Engineer: The target is the endoribonuclease YbeY from Buchnera, and we start from a 66-residue minibinder.
Target sequence: MVDEIEIKNLNLKYRGKNYPTNILSFQLNFYIQKNIKLLGDLVVCKPIIEKESIKYNKTLESRWAHMIIHGTLHLLGYDHKNYKEQNIMENIENKIMLSLNYREPYFQTISNYL
Starting binder: MEKYLQIKVIDLDDGKEAFTFLLPKPKDEDEIFEVVKDVFKRFKKAFKKKGKKYKSLSDFFERVYA

The predicted pose of the binder on its target:
């Protein structure tokens, strides 16, 4: 219960940074040790992911896969601020999803719940 | 210069650090591809180990079907 309110508040604060909205990435980019850089945090909200997955019953695991992949790419420095960046990021996401034997997320993509 | 990258995955339910992944720094697109696949595979494995009785992420989500 509280988790949905919390991620809603975080999403309002960071609106438009993460796609989809049920996982947030916070870039930190500082050194923990001389040779180790902390890229950041992925914050997941199970209740929101569960609600959205009901609509896409056959792709529930693929939904989780896409969200983790999307958030990881974001921490690695990919973004979708413009059409060019969005195409690059989506192509990588599609390739990774296919290599894991999931459907391409952007072949049938309408933006989440229009 | 860093040789490794760290990602923390935080489960909002308890607000604690749930999983930490140490990754070799990718140098090109092919390595990015493999690193990102590895993060998801590790996430699946770590999520299973958290003492939940689910065989997979799919099994976990099946309980939300009415």
């Amino acid at each position: 219960m509280v988790d949905e309110i919390e991620i809603k508040n975080l999403n309002l604060k960071y609106r438009g940074k993460n796609y989809p909205t049920n996982i947030l990435s916070f870039q930190l980019n500082f050194y923990i040790q001389k040779n180790i850089k902390l890229l950041g945090d992925l914050v997941v909200c199970k209740p929101i992911i569960e609600k959205e997955s009901i609509k896409y019953n056959k792709t529930l695991e693929s939904r989780w896969a896409h969200m983790i992949i999307h958030g990881t790419l974001h921490l690695l420095g990919y973004d979708h601020k413009n059409y060019k960046e969005q195409n690059i990021m989506e192509n990588i996401e599609n390739k990774i999803m296919l290599s894991l034997n999931y459907r391409e997320p952007y072949f049938q993509t309408i933006s989440n719940y229009l | 210069m860093e040789k490794y990258l760290q990602i923390k995955v935080i489960d909002l339910d308890d607000g604690k650090e749930a999983f930490t992944f140490l990754l070799p720094k990718p140098k090109d697109e092919d390595e990015i591809f493999e690193v990102v696949k590895d993060v998801f595979k590790r996430f699946k494995k770590a999520f299973k180990k958290k003492g939940k009785k689910y065989k997979s992420l799919s099994d976990f989500f099946e309980r939300v079907y009415a």

Analyst: Every structure here is a computed model, and every effect on binding is a computational call, based on how a structure prediction model scored the interface; nothing was measured.

Engineer: The first variant has D to K at position 14 and F to Y at position 61. How's predicted binding affected?

Analyst: Positively, so both mutations are carried forward. K14, like D14, has no steady target contact. On the binder's second helix, F61 packed against target L60 and W64, while Y61 packs on target D41 and hydrogen-bonds to it. A likely reason is that tyrosine brings a polar hydroxyl to a charged neighbour. The binder's D11 also gains a bond to the K46 backbone, so the credit can't be assigned to one mutation.

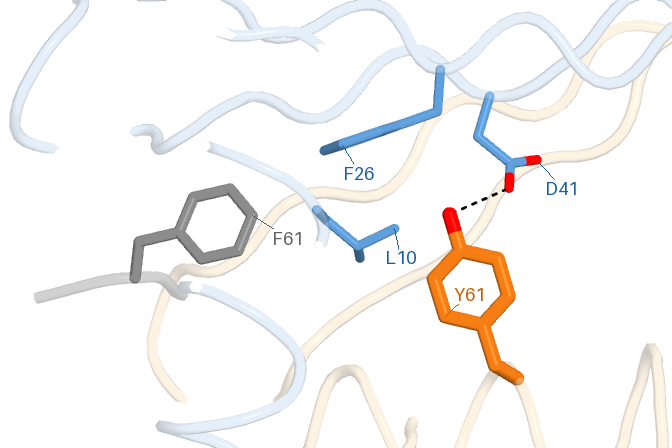
F61Y in close-up, with the old side chain gray, the new one orange and target residues L10, F26 and D41 blue. The close-ups each come from a single predicted structure, whose polar contacts are dashed; the text follows the consensus of the predictions, so the two can differ.

Engineer: Next, I to A at position 7, in the first strand, with Y to V at position 65, in the second helix. Is the variant's predicted binding stronger or weaker?

Analyst: Weaker, by a wide margin, so the incumbent stays. I7 packed on target L39 and L75; A7 only grazes them. Y65 packed on L28, L38 and D41 and hydrogen-bonded to D41, and V65 has no steady contact. The whole pose shifts too. Probably too much side chain is lost, but the two mutations can't be separated.

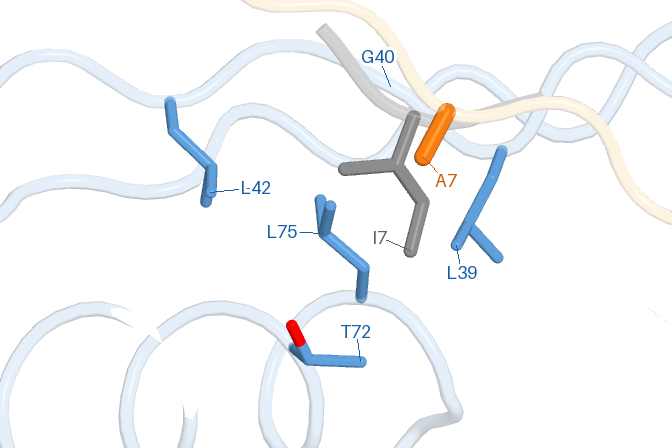
I7A in close-up, with target residues L39, G40, L42, T72 and L75.

Engineer: Now E to R at position 2 and K to R at position 8. Enhancing, neutral or detrimental to interface affinity?

Analyst: Neutral by prediction, and the incumbent stays. E2 hydrogen-bonded to target Y31 and packed on Y31, N35 and K37; R2 keeps only a backbone bond to N35. R8 holds K8's backbone pairing with G40 and L42 and adds a salt bridge to D41. The new charge pairing may offset what position 2 gives up.

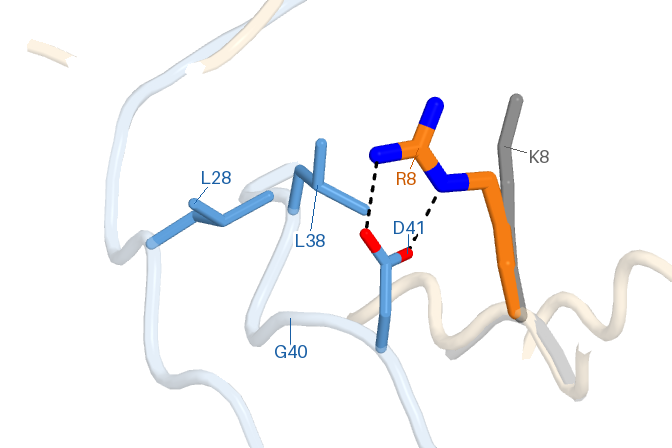
K8R in close-up, with target residues L28, L38, G40 and D41.

Engineer: F to L at position 33, on the first helix, by itself. Does this variant hold on to the target more tightly?

Analyst: Seemingly not; its predicted grip stays similar, and the incumbent keeps F33. That residue packs on target I92, K95 and I96. L33 still covers both isoleucines but leaves K95, which the binder's E29 now meets with a salt bridge. Leucine is presumably greasy and large enough to serve here.

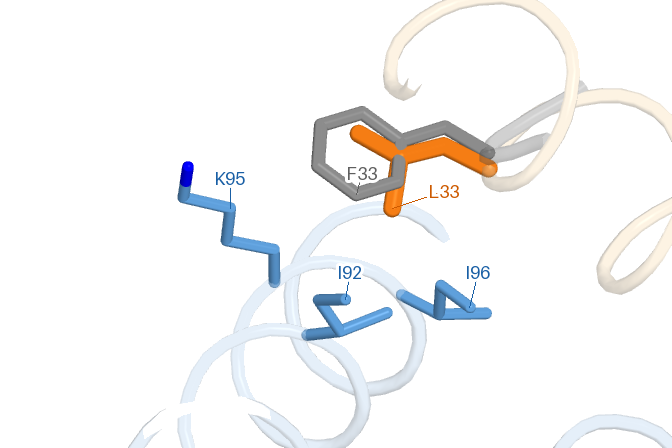
F33L in close-up, with target residues I92, K95 and I96.

Engineer: Then I to E at position 7, V to T at position 9 and E to D at position 29. Does the variant gain or lose affinity?

Analyst: It loses a great deal of predicted affinity, so none of the three is kept. In the incumbent, I7 packs on target L39 and L75, V9 on L42 and I68, and E29 scarcely meets I92. The model can't place this variant reliably, so its new contacts can't be read. Putting a charge among leucines is a plausible cause, though three mutations changed together.

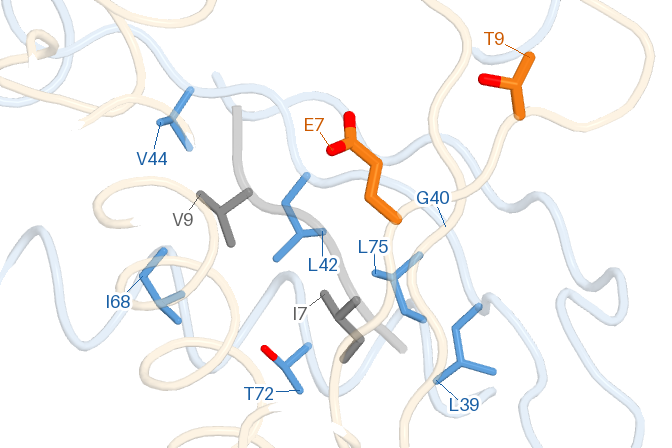
I7E and V9T in close-up, the variant laid onto the earlier design's pose, with target residues L39, G40, L42, V44, I68, T72 and L75.

Engineer: Back to position 33 with a single mutation, F to A. How's predicted binding affected?

Analyst: Negatively, and the incumbent stays. A33 still packs on target I96 but loses I92 and K95. With no other mutation involved, the loss belongs to this position. The small side chain probably covers too little of the greasy surface that leucine could still reach.

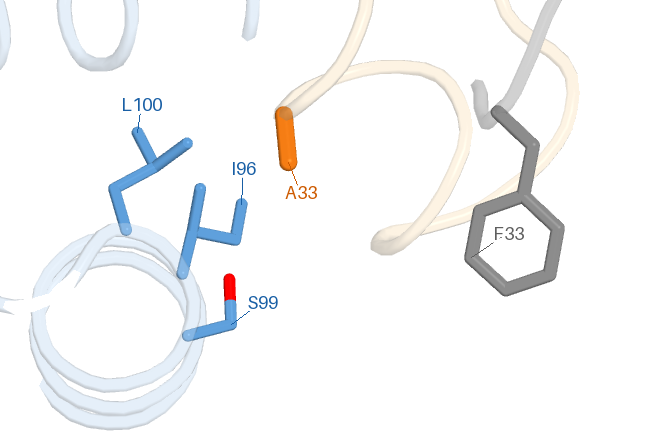
F33A in close-up, the old binder laid onto the new pose, with target residues I96, S99 and L100.

Engineer: I to W at position 10, in the first strand, and L to I at position 22, in the second. Stronger or weaker?

Analyst: Weaker, the predictions say, and the incumbent stays. W10 keeps I10's packing on target D41 and V43 and its backbone pairing with L42 and V44, and even adds a hydrogen bond to D41. Elsewhere, I22 loses L22's contact with I36, Y61 loses its bond to D41, and D11 loses its bond to the K46 backbone. Those losses may outweigh the gain, but which mutation causes them is unclear.

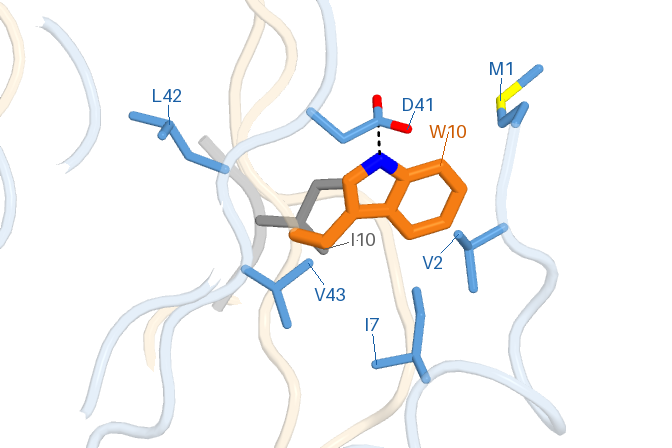
I10W in close-up, with target residues M1, V2, I7, D41, L42 and V43.

Engineer: L to A at position 5, F to Y at position 33 and Y to R at position 65. How would you classify the effect on affinity?

Analyst: Detrimental, with a large predicted drop, so the incumbent is unchanged. A5 still packs on target L39, and Y33 keeps I92, K95 and I96. R65 is the clear break: it loses L28, L38 and D41 altogether. Losing tyrosine's contacts there is a reasonable suspect, as it was with valine, but again other mutations came along.

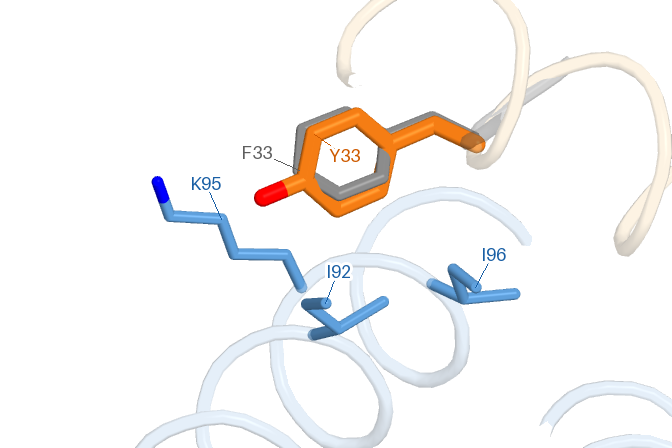
F33Y in close-up, with target residues I92, K95 and I96.

Engineer: E to Q at position 2, F to W at position 33 and Y to M at position 61. Does the variant hold on more tightly?

Analyst: Seemingly not; its predicted grip loosens badly, and the incumbent stays. At stake were E2's contacts with target Y31, N35 and K37, F33's with I92, K95 and I96, and Y61's bond to D41. The new pose is too uncertain to show what replaces them, so the contacts don't explain which mutation hurts.

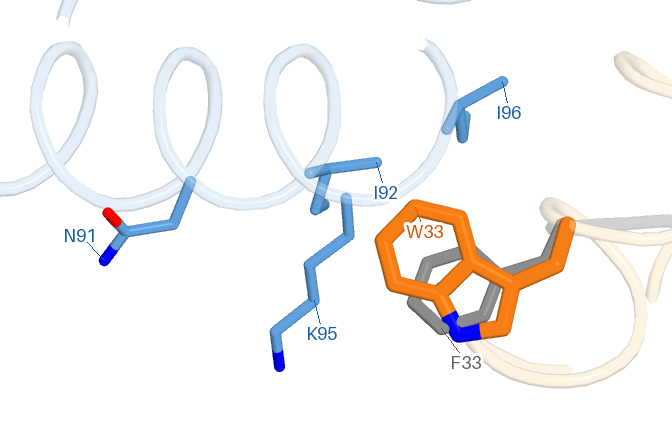
F33W in close-up, with target residues N91, I92, K95 and I96.

Engineer: I to Y at position 7, alone this time. Gain or loss of affinity?

Analyst: A large predicted loss, and I7 stays. Here the position is isolated, so the loss is due to this mutation. I7 sits against target L39 and L75, and the model finds no trustworthy placement for Y7. Tyrosine is bulkier and carries a polar hydroxyl, either of which may suit this greasy site poorly.

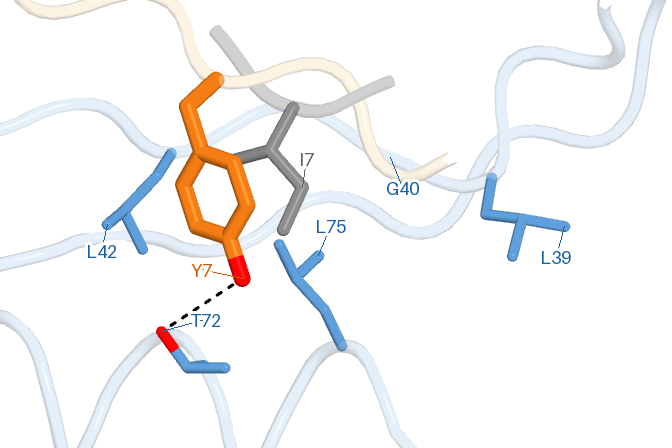
I7Y in close-up, with target residues L39, G40, L42, T72 and L75.

Engineer: I to E at position 7 again, now with L to M at position 12 and F to L at position 43. How's predicted binding affected?

Analyst: Very negatively, so the incumbent stays. L12, late in the first strand, packs on target V43 and pairs with V44 through the backbone; F43, on the first helix, packs on W64 and I68. No dependable pose comes back. E7's charge is again a likely contributor, but M12 and L43 can't be judged from this.

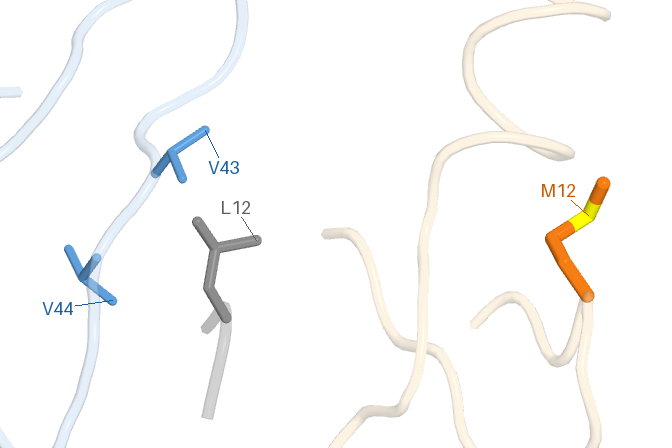
L12M in close-up, the variant laid onto the earlier design's pose, with target residues V43 and V44.

Engineer: E to W at position 2 with I to W at position 10. Stronger or weaker?

Analyst: Much weaker, as predicted, and neither mutation is kept. The pose moves: position 10 now pairs with the backbones of target V44 and K46 instead of L42 and V44, while K3, Y4 and Q6 each lose a backbone bond. W2 also gives up E2's side-chain contacts. The bulk of two tryptophans may be hard to fit along this edge, though neither is tested alone here.

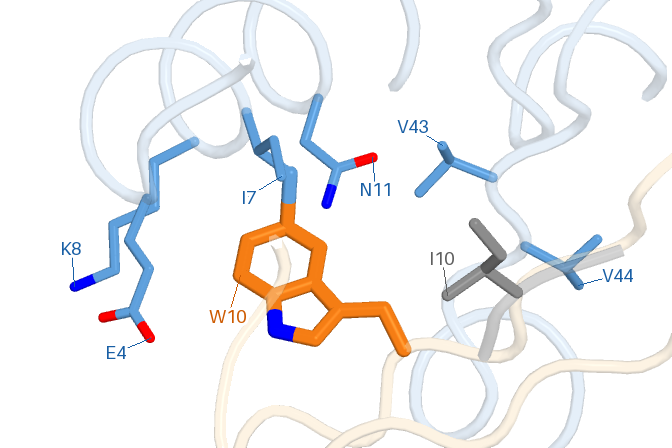
I10W in close-up, the old binder laid onto the new pose, with target residues E4, I7, K8, N11, V43 and V44.

Engineer: Q to I at position 6, I to L at position 10 and V to T at position 36, on the first helix. Enhancing, neutral or detrimental?

Analyst: Enhancing, by prediction, so all three join the incumbent. I6 packs on target I36 and L38, and keeps Q6's backbone pairing with K37 and L39. L10 keeps its pairing with L42 and V44. T36 holds all of V36's neighbours: I69, T72, L73 and I96. E2 also gains a salt bridge to K37. A greasier residue at position 6 suits its neighbours, but the gain belongs to the set.

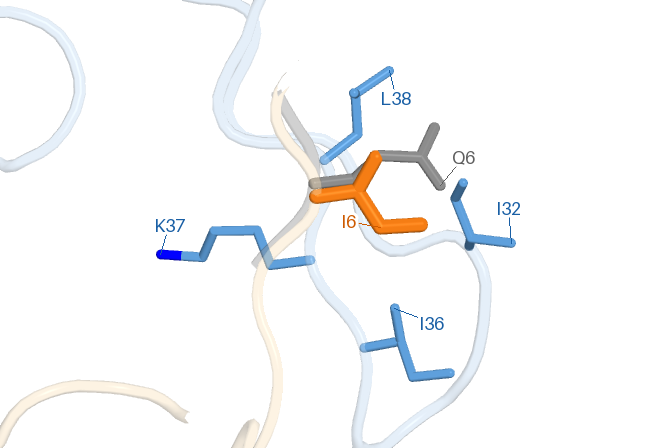
Q6I in close-up, with target residues I32, I36, K37 and L38.

Engineer: D to V at position 11, in the first strand, on its own. Does it hold on more tightly?

Analyst: Seemingly yes, so V11 is carried forward. D11 packed on target V44 and hydrogen-bonded to the K46 backbone. V11 gives that up and packs on K46 and W64 instead. A greasy side chain probably suits the tryptophan better than a charged one. Nearby, the binder's D13 now forms a salt bridge with K46.

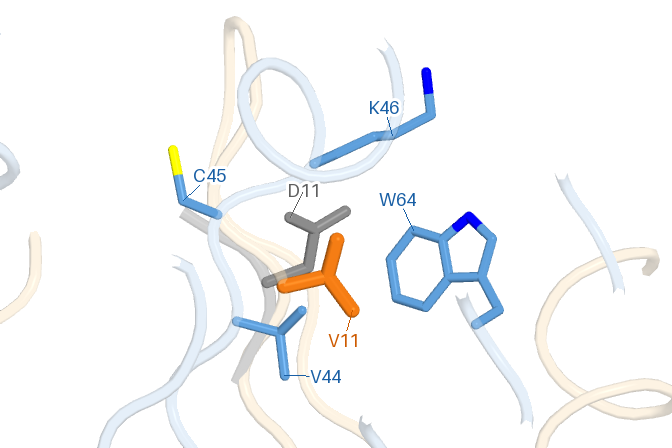
D11V in close-up, with target residues V44, C45, K46 and W64.

Engineer: I to R at position 7, L to F at position 12 and K to E at position 16. Does the variant gain or lose affinity?

Analyst: It loses predicted affinity, and the incumbent stays. R7 does find a salt bridge with target D41, but it leaves L39 and L75. F12 keeps the backbone pairing with V44 and K46 but not L12's packing on I7 and V43. E16 touches nothing steadily, and K16 did little more. The new salt bridge apparently doesn't repay the lost greasy contacts.

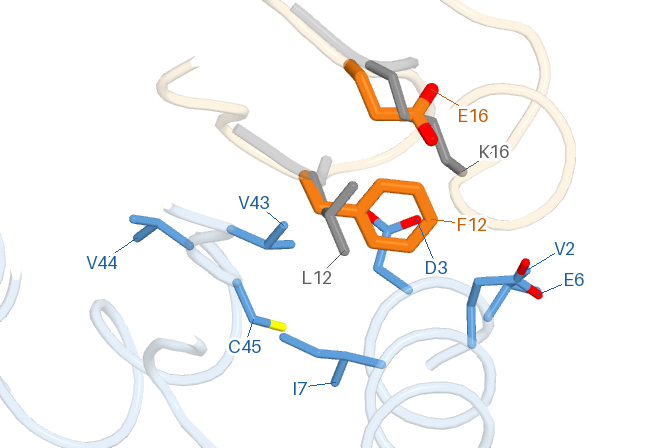
L12F and K16E in close-up, with target residues V2, D3, E6, I7, V43, V44 and C45.

Engineer: Y to F at position 4, L to F at position 10 and Y to M at position 61. How's predicted binding affected?

Analyst: It isn't, really, so the incumbent stays. F4 keeps its backbone pairing with target N35 and K37 but leaves I36. F10 adds D41 to L10's contact with V43. M61 packs on L10, Y14 and F26 of the target, where Y61 was making only slight contact. Gains and losses seem to balance.

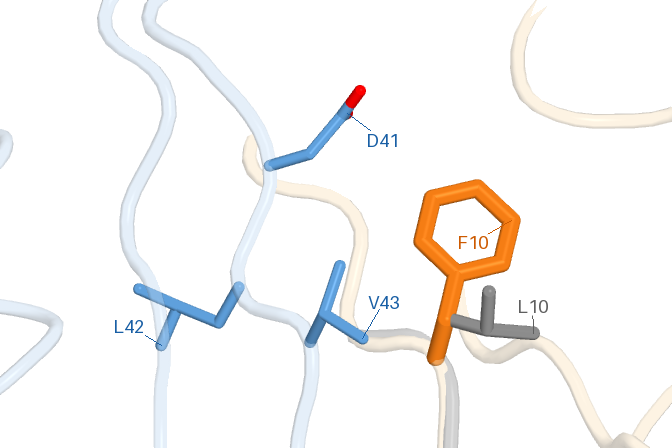
L10F in close-up, with target residues D41, L42 and V43.

Engineer: K to I at position 41 and F to I at position 43, both on the first helix. Stronger or weaker?

Analyst: Weaker, in the model's view, and both are dropped. I41 still packs on target L100, as K41 does. I43 keeps I68 but loses W64, perhaps because it lacks phenylalanine's broad aromatic face. F47 and Y65 also lose contacts, with K46 and D41, so the blame isn't settled.

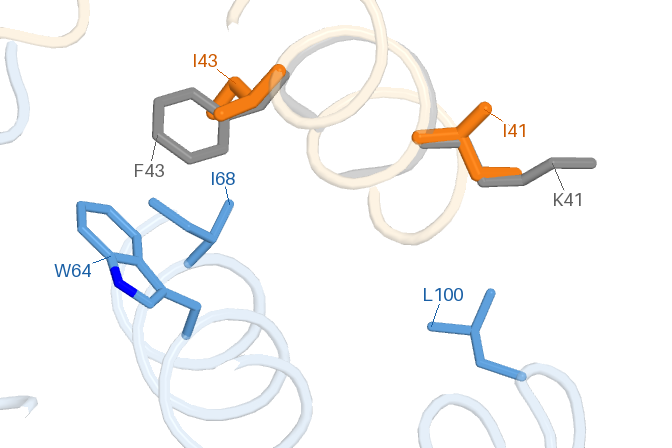
F43I and K41I in close-up, with target residues W64, I68 and L100.

Engineer: T to Y at position 36, plus S to H at position 56, in a loop. Your classification?

Analyst: Detrimental, with a large predicted loss, so T36 stays. Y36 keeps target T72 and reaches L76, but loses I69, L73 and I96. Position 56 has no steady contact before or after, which points towards position 36. Tyrosine is probably too big for a spot that threonine fills.

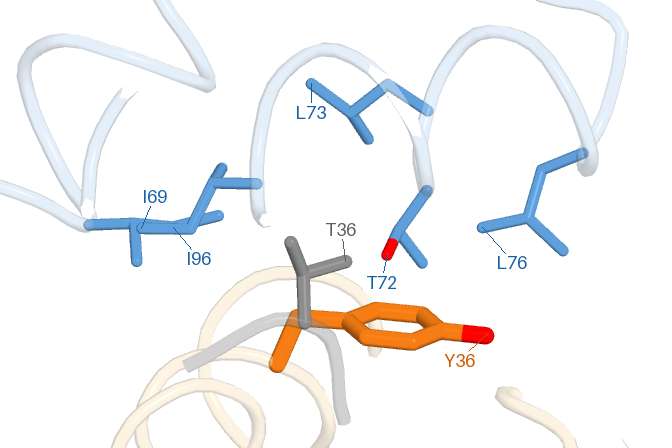
T36Y in close-up, with target residues I69, T72, L73, L76 and I96.

Engineer: E to R at position 2, E to Q at position 29 and F to N at position 43. Does this one hold on more tightly?

Analyst: Seemingly not; its predicted grip loosens, and the incumbent stands. R2 loses the salt bridge to target K37 and the contacts with Y31. Q29 barely reaches I92. N43 hydrogen-bonds to W64 and still packs on I68, but is smaller and polar. Swapping E2's negative charge for a positive one near K37 is a likely cost, though not an isolated one.

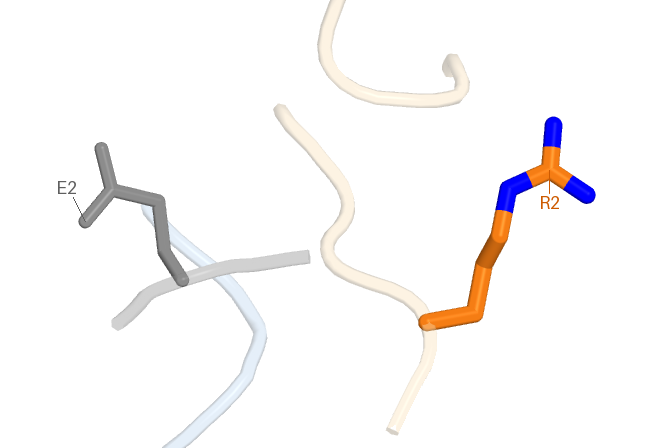
E2R in close-up, the old binder laid onto the new pose, with no target residue close enough to be drawn.

Engineer: So which design is best overall?

Analyst: The one with K14, Y61, I6, L10, T36 and V11, predicted to bind far better than the start.
Best design: MEKYLIIKVLVLDKGKEAFTFLLPKPKDEDEIFEVTKDVFKRFKKAFKKKGKKYKSLSDFYERVYA

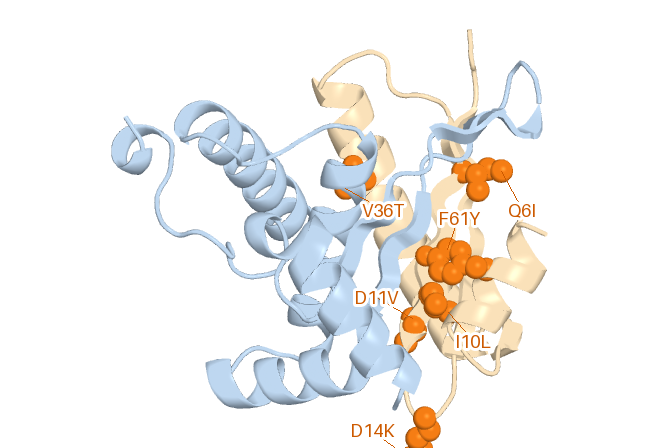
The whole final complex, target pale blue and binder pale orange, with side chains that differ from the start as orange spheres.

Engineer: What does this target want from a binder?

Analyst: The predictions favor a first strand that pairs by backbone with the target's edge from N35 to K46, carrying mostly greasy side chains. Position 7 wants isoleucine: tyrosine fails alone, and alanine, glutamate and arginine all sit in losing variants. V11 is favored over aspartate beside W64. I6 and L10 arrived in a winning set; F10 appears in a neutral variant, W10 only in losing ones.

On the first helix, position 33 needs greasy bulk: leucine matches phenylalanine, alanine doesn't. Position 36 favors something compact, such as threonine. F43 looks worth keeping against W64 and I68, since leucine, isoleucine and asparagine all appear in losing variants, though never alone.

At the edges, E2 suits K37, and Y65 suits D41 and its leucine neighbours; their replacements never came out ahead, but none was tested alone. Position 61 is less settled: tyrosine came in with a gain, yet methionine appears in one neutral variant and one poor one.

What to avoid is charge or extra bulk at position 7, a large side chain at position 36, and trading greasy contact for a lone new polar bond.